The target was a bacterial DUF4397 domain-containing protein: MKKWMKIMMLAVLPAMVLTSCDDDDDDMTVIENANVLVVHASPDAPGVDLLVDDEKVNSAALTYPNNTGYLEVPAGRRNIKVNAAGTNTSVINANLDLERNMNYSVFAINTLSNIEPLVLMDDLSAPASGNAHVRFVHLSPDAPAVDIAVTGGPVLFSSSEFKDATPFTPVPTGSYDLEVRLAGTETVVLAVPNVQLASGRIYTVFARGFVSPPADNTNSLGAEIITNR

The starting nanobody, numbered sequentially along its chain, was: QVQLQESGGGLVQPGGSLRLSCAASGFSISEYFMSWVRQAPGEGREWVSYITPDDGSTRYARSVKGRFTIARDNVKNTLYLLMDSLKSDDTAVYYCARIDFLPGGGGLEIHWGQGTQVTVSS

Here is the predicted structure of the unmutated complex.
Amino acid sequence: MKKWMKIMMLAVLPAMVLTSCDDDDDDMTVIENANVLVVHASPDAPGVDLLVDDEKVNSAALTYPNNTGYLEVPAGRRNIKVNAAGTNTSVINANLDLERNMNYSVFAINTLSNIEPLVLMDDLSAPASGNAHVRFVHLSPDAPAVDIAVTGGPVLFSSSEFKDATPFTPVPTGSYDLEVRLAGTETVVLAVPNVQLASGRIYTVFARGFVSPPADNTNSLGAEIITNR
Amino acid sequence: QVQLQESGGGLVQPGGSLRLSCAASGFSISEYFMSWVRQAPGEGREWVSYITPDDGSTRYARSVKGRFTIARDNVKNTLYLLMDSLKSDDTAVYYCARIDFLPGGGGLEIHWGQGTQVTVSS
Repeated sequence: MKKWMKIMMLAVLPAMVLTSCDDDDDDMTVIENANVLVVHASPDAPGVDLLVDDEKVNSAALTYPNNTGYLEVPAGRRNIKVNAAGTNTSVINANLDLERNMNYSVFAINTLSNIEPLVLMDDLSAPASGNAHVRFVHLSPDAPAVDIAVTGGPVLFSSSEFKDATPFTPVPTGSYDLEVRLAGTETVVLAVPNVQLASGRIYTVFARGFVSPPADNTNSLGAEIITNR
Repeated sequence: QVQLQESGGGLVQPGGSLRLSCAASGFSISEYFMSWVRQAPGEGREWVSYITPDDGSTRYARSVKGRFTIARDNVKNTLYLLMDSLKSDDTAVYYCARIDFLPGGGGLEIHWGQGTQVTVSS
């Protein structure tokens, strides 16, 4: 039962009500939260600070290609800013509608000059016994479309372009050698060996970095794996 | 020595057409993955299309599919990009590229041409 919604009485409990919206004695007003995983996937952007409604929520700067883990954020319409670390310069400033008890991944993507958020809703439903859940996100800004395959085995995800994200898909547990192929070909662009998919776990695999890095940038094409749960 | 020289860019009105050419020397284009890549002002490079060695299968970025056609002439050793229904957001420098795949899935190495400017403006 959603005590918060029933107790709040959306007239926002005007002064005529005279009590706090949650003055149902020891009844804790359930402040409904969303969970937000922030990922730095912009290969030429500096380290960043994360602000929710102008309050910083990260302790250390978030640097490429790292993530915060899931942060609790109040549900509702929230302003999310991604600032160059230690400054008030926002490289991303977006309003997101966050539903209570939902999980989101927010990726800072693209080149710094075109930096943008990619917001995904994360279905963290437990995998059936003997399976993991896996999704693929293509975050390499200058790479062509790709397929994700098991080395010597089937294609798991096909025809992913920059900014595409697949649904979470059940994959049997085990150790996998994965490979990124040019879409529609057998040609291997990137090997991703020794991917361990444990039963009951949920993973995001993303391609990131530049096929052709600009001068003095060493963030070349590669892959990252996030354990979502 | 791998050399790639693009030509055929220019100013065109929205809805117009252009054909870009890329003359290759130092290798046979039929033996390599050949690609077009573009870079709009102030942006990173964006993959446009490639053609495979051997059977010449083609692939296109979603943003240009159905409007652009990559082709090659193995006799002239020349790669083409036929661009139709041009839009203002097609404005970019277009690069011809030969794609080499590093052993063991270690990534790509790209041999670039000098680029040719395409401007779509009224």

All structures and binding outcomes here were predicted from models of the interface, and none was measured.

Round 1 combined F33S in the binder's CDR1 with G106I in CDR3, and computed binding fell sharply. F33 had rested against target L182 and T187, while G106 had only grazed target V189. The variant could not be placed reliably on the target. Loss of the aromatic packing was a plausible cause, though the two replacements were not separated.

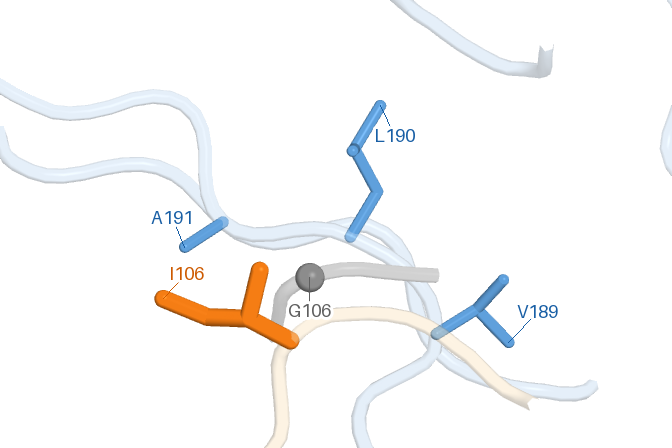
G106I is overlaid on the earlier pose near target V189, L190 and A191, with the old residue in gray, the new side chain in orange and the target residues in blue. Only one of the repeated predictions is pictured each time, with dashes for its possible hydrogen bonds; the text counts only contacts that most of the models share.

In round 2, Y50R in CDR2 and G105V in CDR3 were predicted to diminish binding greatly. Y50 had packed against target L182 and hydrogen-bonded to the backbone of target A183, and G105 had formed a backbone-to-backbone hydrogen bond with target A191. No dependable pose emerged. Either a charge beside leucine or a branched residue in the backbone pairing could have been responsible.

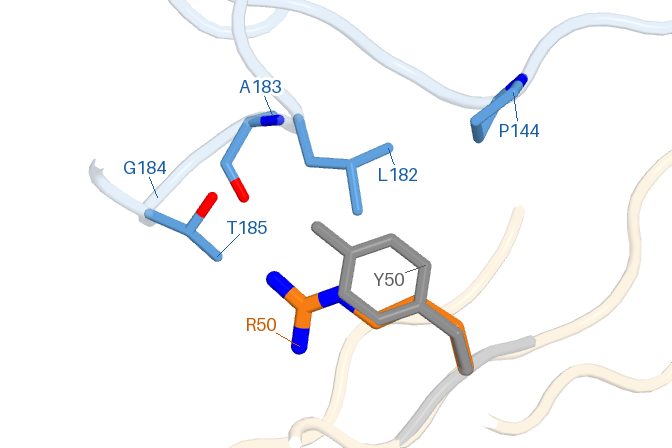
Y50R is overlaid on the earlier pose near target P144, L182 and A183.

Round 3 tested F101A in CDR3, which was expected to enhance affinity. The phenylalanine had lain against target L182, T187 and V189, whereas alanine only brushed T187 and V188. Meanwhile, binder F33 gained packing against target T185, so removing one ring may have let the other settle more fully onto this patch. The variant became the running best.

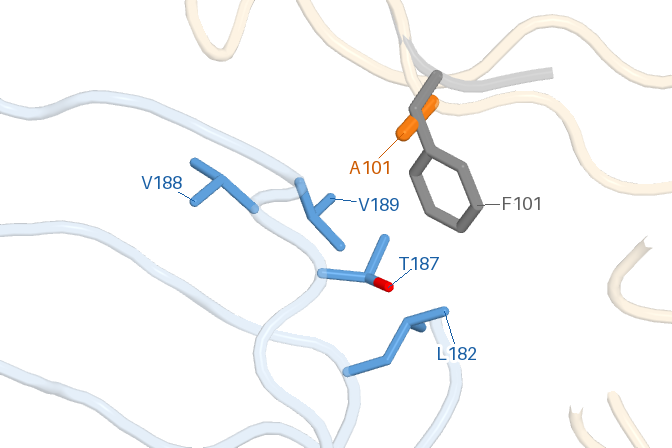
F101A is shown with target L182, T187, V188 and V189.

With T52L in CDR2 and G105R in round 4, the modelled interaction became much weaker than that of the running best. T52 had scarcely reached target T185, and G105 had bonded to the backbone of target A191. Both positions gained bulk, but without a reliable pose the loss could not be assigned to either.

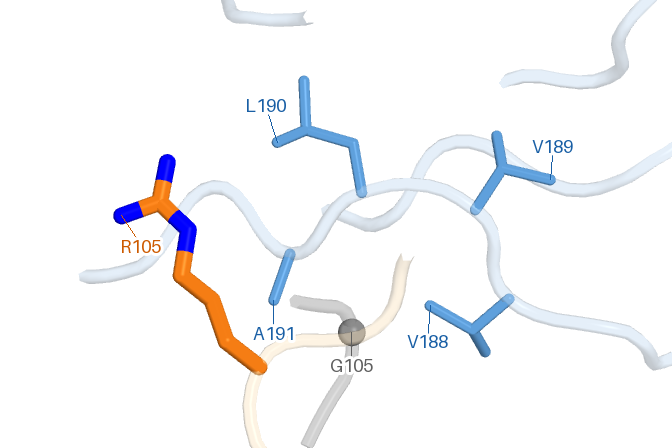
G105R is shown beside target V188 through A191.

Round 5 paired F33L with L108F in CDR3 and was predicted to be very damaging. F33 had covered target L182, T185 and T187, and L108 had sat against target V189 and V211. Both positions stayed hydrophobic, yet the binder found no convincing placement, suggesting that shape mattered at one or both.

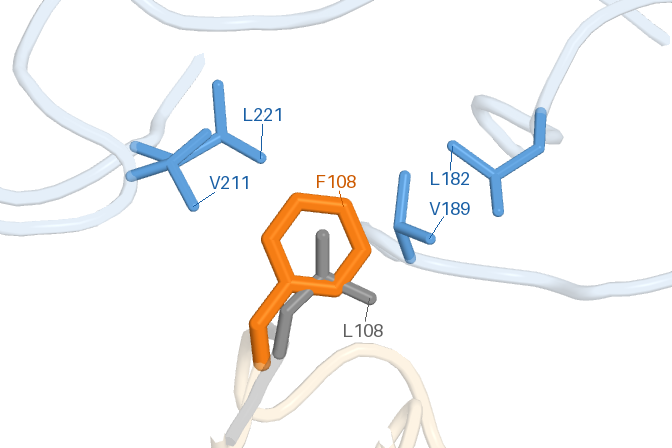
L108F is shown among target L182, V189, V211 and L221.

G106F, alone in round 6, was predicted to be tolerated, with no clear gain, and was not kept. Like the glycine, the phenylalanine made only marginal contact with target V189. This position apparently had room for a ring but offered it little to pack against.

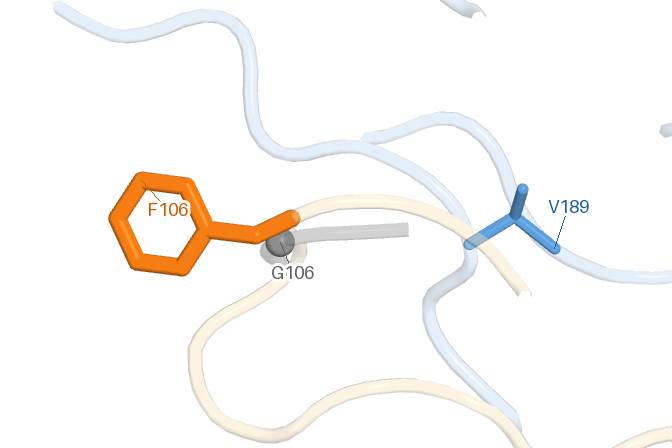
G106F is shown next to target V189.

Round 7 introduced F33T and A101W, which together were expected to reduce affinity substantially. The first removed the ring lying on target L182, T185 and T187, and the second put a large side chain where alanine had skimmed target T187 and V188. The new pose was uncertain, but tryptophan at 101 evidently did not make up for the loss of F33.

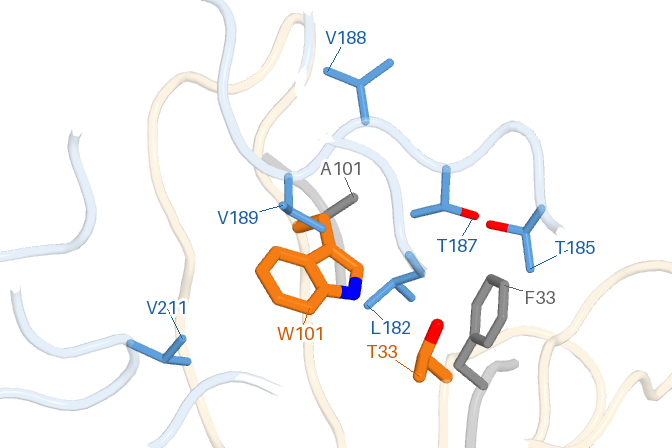
A101W and F33T are shown with target L182, T185, T187 and V189.

Computed binding dropped steeply in round 8 with G105F and I110V, both in CDR3. F105 packed against target V188 and A191 but lacked glycine's backbone hydrogen bond to A191. I110 had packed against target V211, whereas the shorter valine only grazed V211 and S212. The new aromatic contact seemed insufficient to offset what the pair gave up.

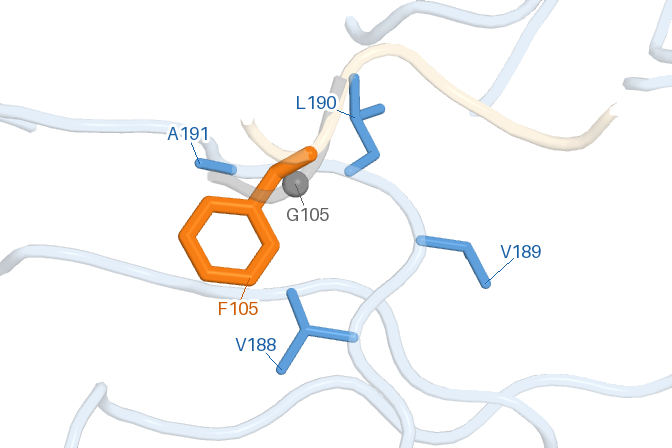
G105F is shown alongside target V188 through A191.

Round 9 paired I110V with I99L, also in CDR3, and was predicted to boost binding greatly. Neither residue at 99 held a steady target contact, and V110 again had only a light touch on target V211 and S212, so the contacts did not explain the gain. A change in how CDR3 was supported is one possibility. Both replacements joined F101A in the running best, and the result pointed to G105F as the likelier problem in round 8.

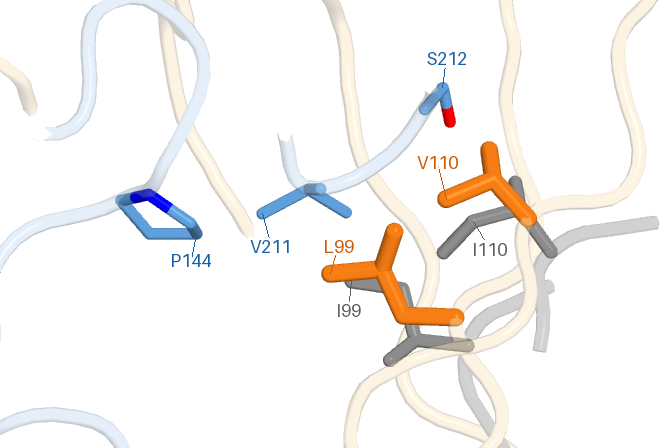
I110V and I99L are shown with target P144, V211 and S212.

Round 10 tested F33S alone, and the modelled interaction got weaker. Phenylalanine had packed against target L182, T185 and T187, while serine hardly reached L182. A small polar side chain probably could not cover the nonpolar surface formed by the leucine and the threonine methyl groups. F33 was retained.

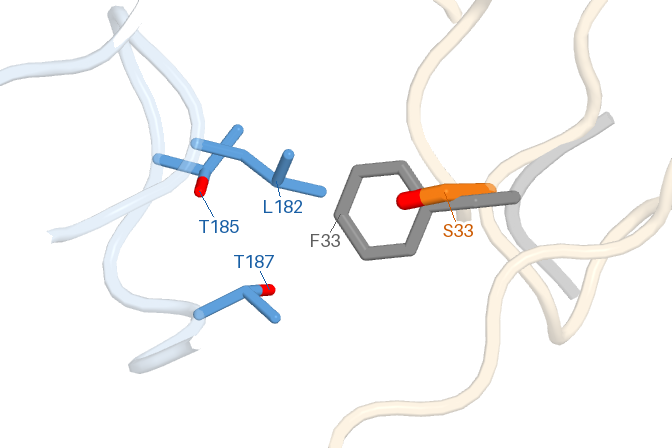
F33S is shown facing target L182, T185 and T187.

In round 11, G105I and L108I were expected to reduce affinity markedly. I105 kept the backbone bond to target A191, I108 still lay against target V189 and V211, and binder framework residue W112 gained a hydrogen bond to target S212. The contacts therefore did not account for the loss, although two beta-branched residues may have strained the loop.

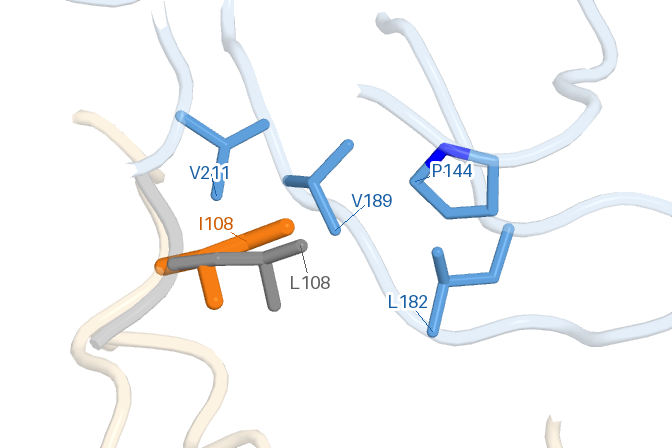
L108I is shown with target P144, L182, V189 and V211.

Round 12 changed two CDR3 neighbours, G104L and G105Y, and computed binding went far down. G104 had lightly touched target A191 and G105 had bonded to its backbone, but neither new residue kept a steady contact. A hydrogen bond from the backbone of binder framework G42 to target S113 also disappeared, suggesting that the disturbance extended beyond the loop.

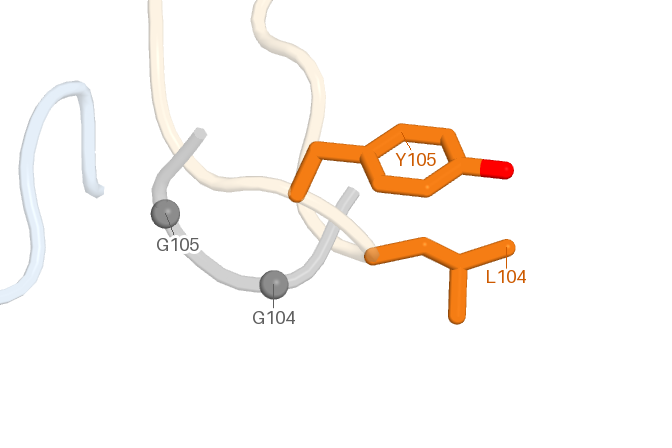
G105Y and G104L are shown with the old binder overlaid on the new pose and no target residue near enough to draw.

L99I and G105S, in round 13, were predicted to be severely damaging. L99 had made no lasting target contact, G105 had paired with target A191, and the variant had no trustworthy pose. Even serine may have been too much at 105, but the reversal at 99 undid part of round 9 and could also explain the loss.

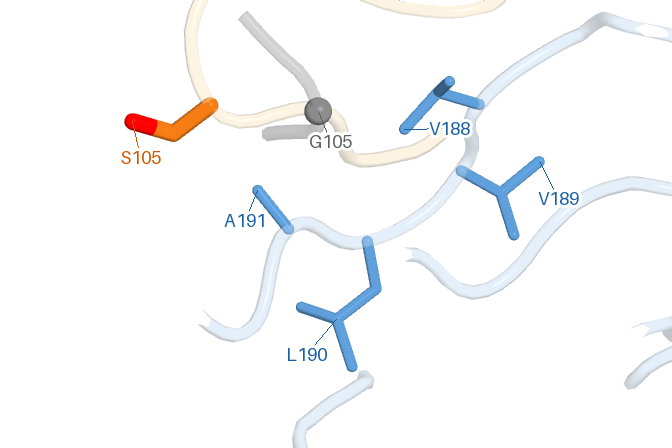
G105S is shown near target V188 through A191.

Round 14 brought R59E in CDR2 together with G106Y, and computed binding stayed about level. Arginine had hydrogen-bonded to target S159 and the backbone of target A183. Glutamate lost both bonds but still packed against A183, while Y106, like glycine, merely brushed target V189. The bonds appeared to add little, unless the two replacements offset each other. Neither was carried forward.

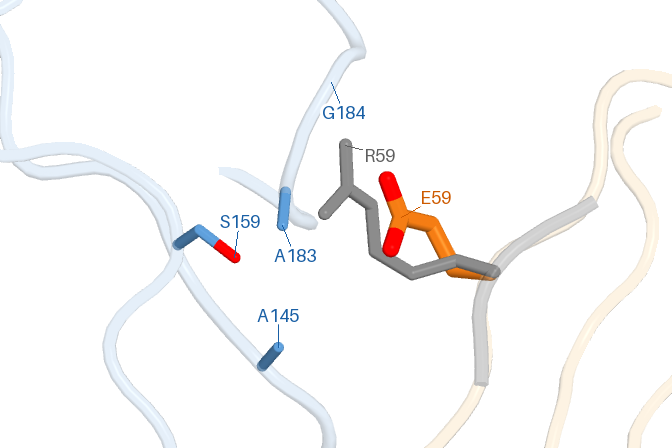
R59E is shown with target A145, S159, A183 and G184.

In round 15, the CDR2 replacements Y50N and T52S were predicted to be advantageous. Y50 had packed against target P144 and L182 and bonded to the backbone of A183, whereas asparagine only grazed P144. S52, like threonine, scarcely touched target T185. Binder framework W47 gained packing against target A143, so a less bulky CDR2 may have let the framework sit closer. Both replacements entered the running best, with their separate contributions unknown.

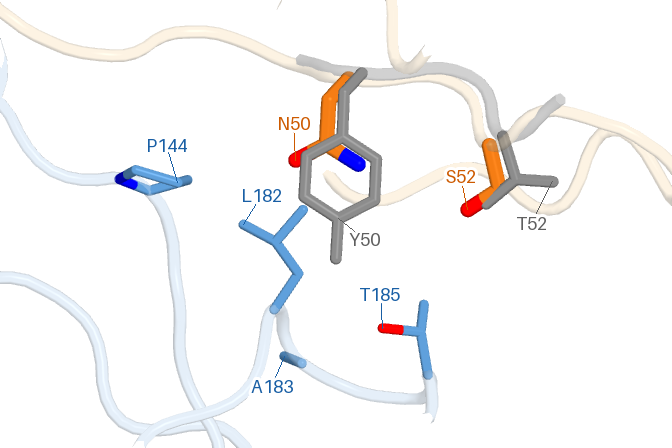
Y50N and T52S are shown with target P144, L182, A183 and T185.

Round 16 tried R59K and G104A, which left predicted affinity essentially unchanged, and the running best stood. Lysine kept the packing against target A183 without arginine's hydrogen bonds, again suggesting that these were dispensable. A104 remained in glancing contact with target A191, where a methyl group seemed to fit.

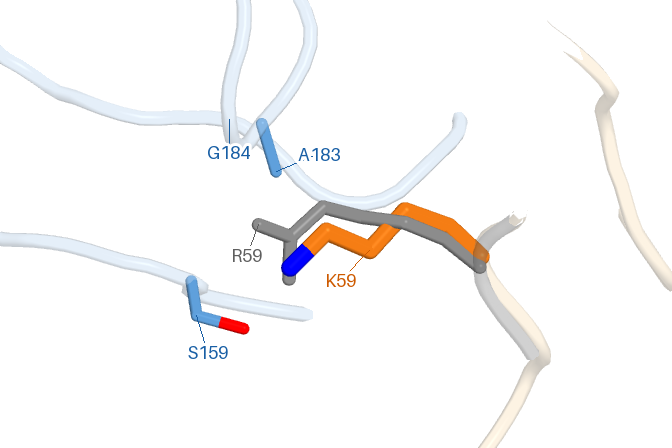
R59K is shown beside target S159, A183 and G184.

With the CDR3 replacements G106I and G107F in round 17, the modelled interaction weakened greatly. Position 106 still only skimmed target V189, but F107 lost the backbone-to-backbone hydrogen bond that glycine had made with that residue. A new backbone bond between binder G105 and target L190 did not compensate. Since large residues had been tolerated at 106, G107F was the likelier cause, though it was not isolated.

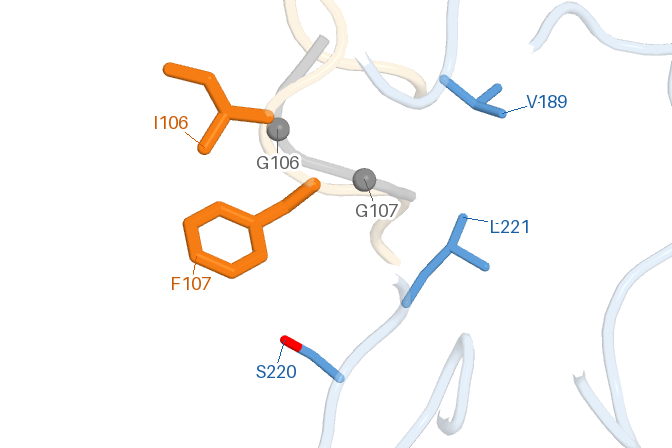
G107F and G106I are shown with target V189, S220 and L221.

The best design overall came from round 15 and carried Y50N, T52S, I99L, F101A and I110V. It was predicted to bind far better than the start, with a confidently modelled interface, and its sequence was: QVQLQESGGGLVQPGGSLRLSCAASGFSISEYFMSWVRQAPGEGREWVSNISPDDGSTRYARSVKGRFTIARDNVKNTLYLLMDSLKSDDTAVYYCARLDALPGGGGLEVHWGQGTQVTVSS

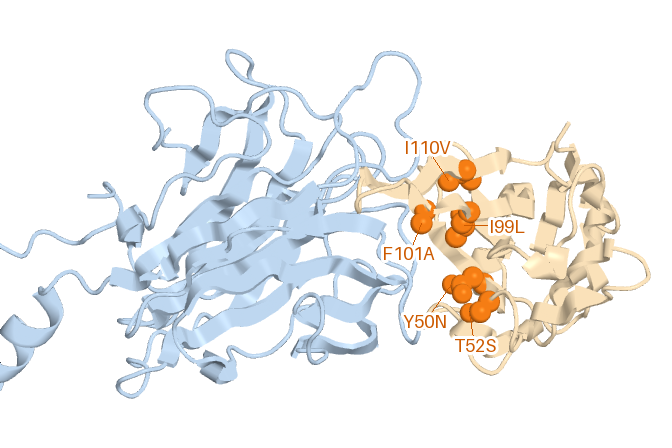
The whole final complex is shown with the target in pale blue, the binder in pale orange and the side chains that differ from the start as orange spheres.

Against this target, the predictions favored a CDR3 whose backbone paired with a target strand, binder G105 with A191 and binder G107 with V189. Glycine was the safest choice at both positions: every variant that replaced either fared far worse, although each carried a second replacement. Nearby, the models favored an aromatic ring at binder 33 over target L182, T185 and T187, and retained leucine at 108 against target V189 and V211.

The binder's framework supplied further contacts that were never varied. W47 lay on target A143, P144 and A145, and R62 formed salt bridges with target E161 and D164. Binder G42, E43 and W112 met target S113, N114 and S212, respectively.

Elsewhere in the binder, the predictions favored alanine at 101, the smaller pair N50 and S52, and L99 together with V110. Position 59 accepted either charge while keeping its packing against target A183, and 106 accepted aromatic residues without benefit. The changes to avoid were removing the ring at 33, restoring bulk at 101, and adding side chains to the glycines that paired with the target's backbone.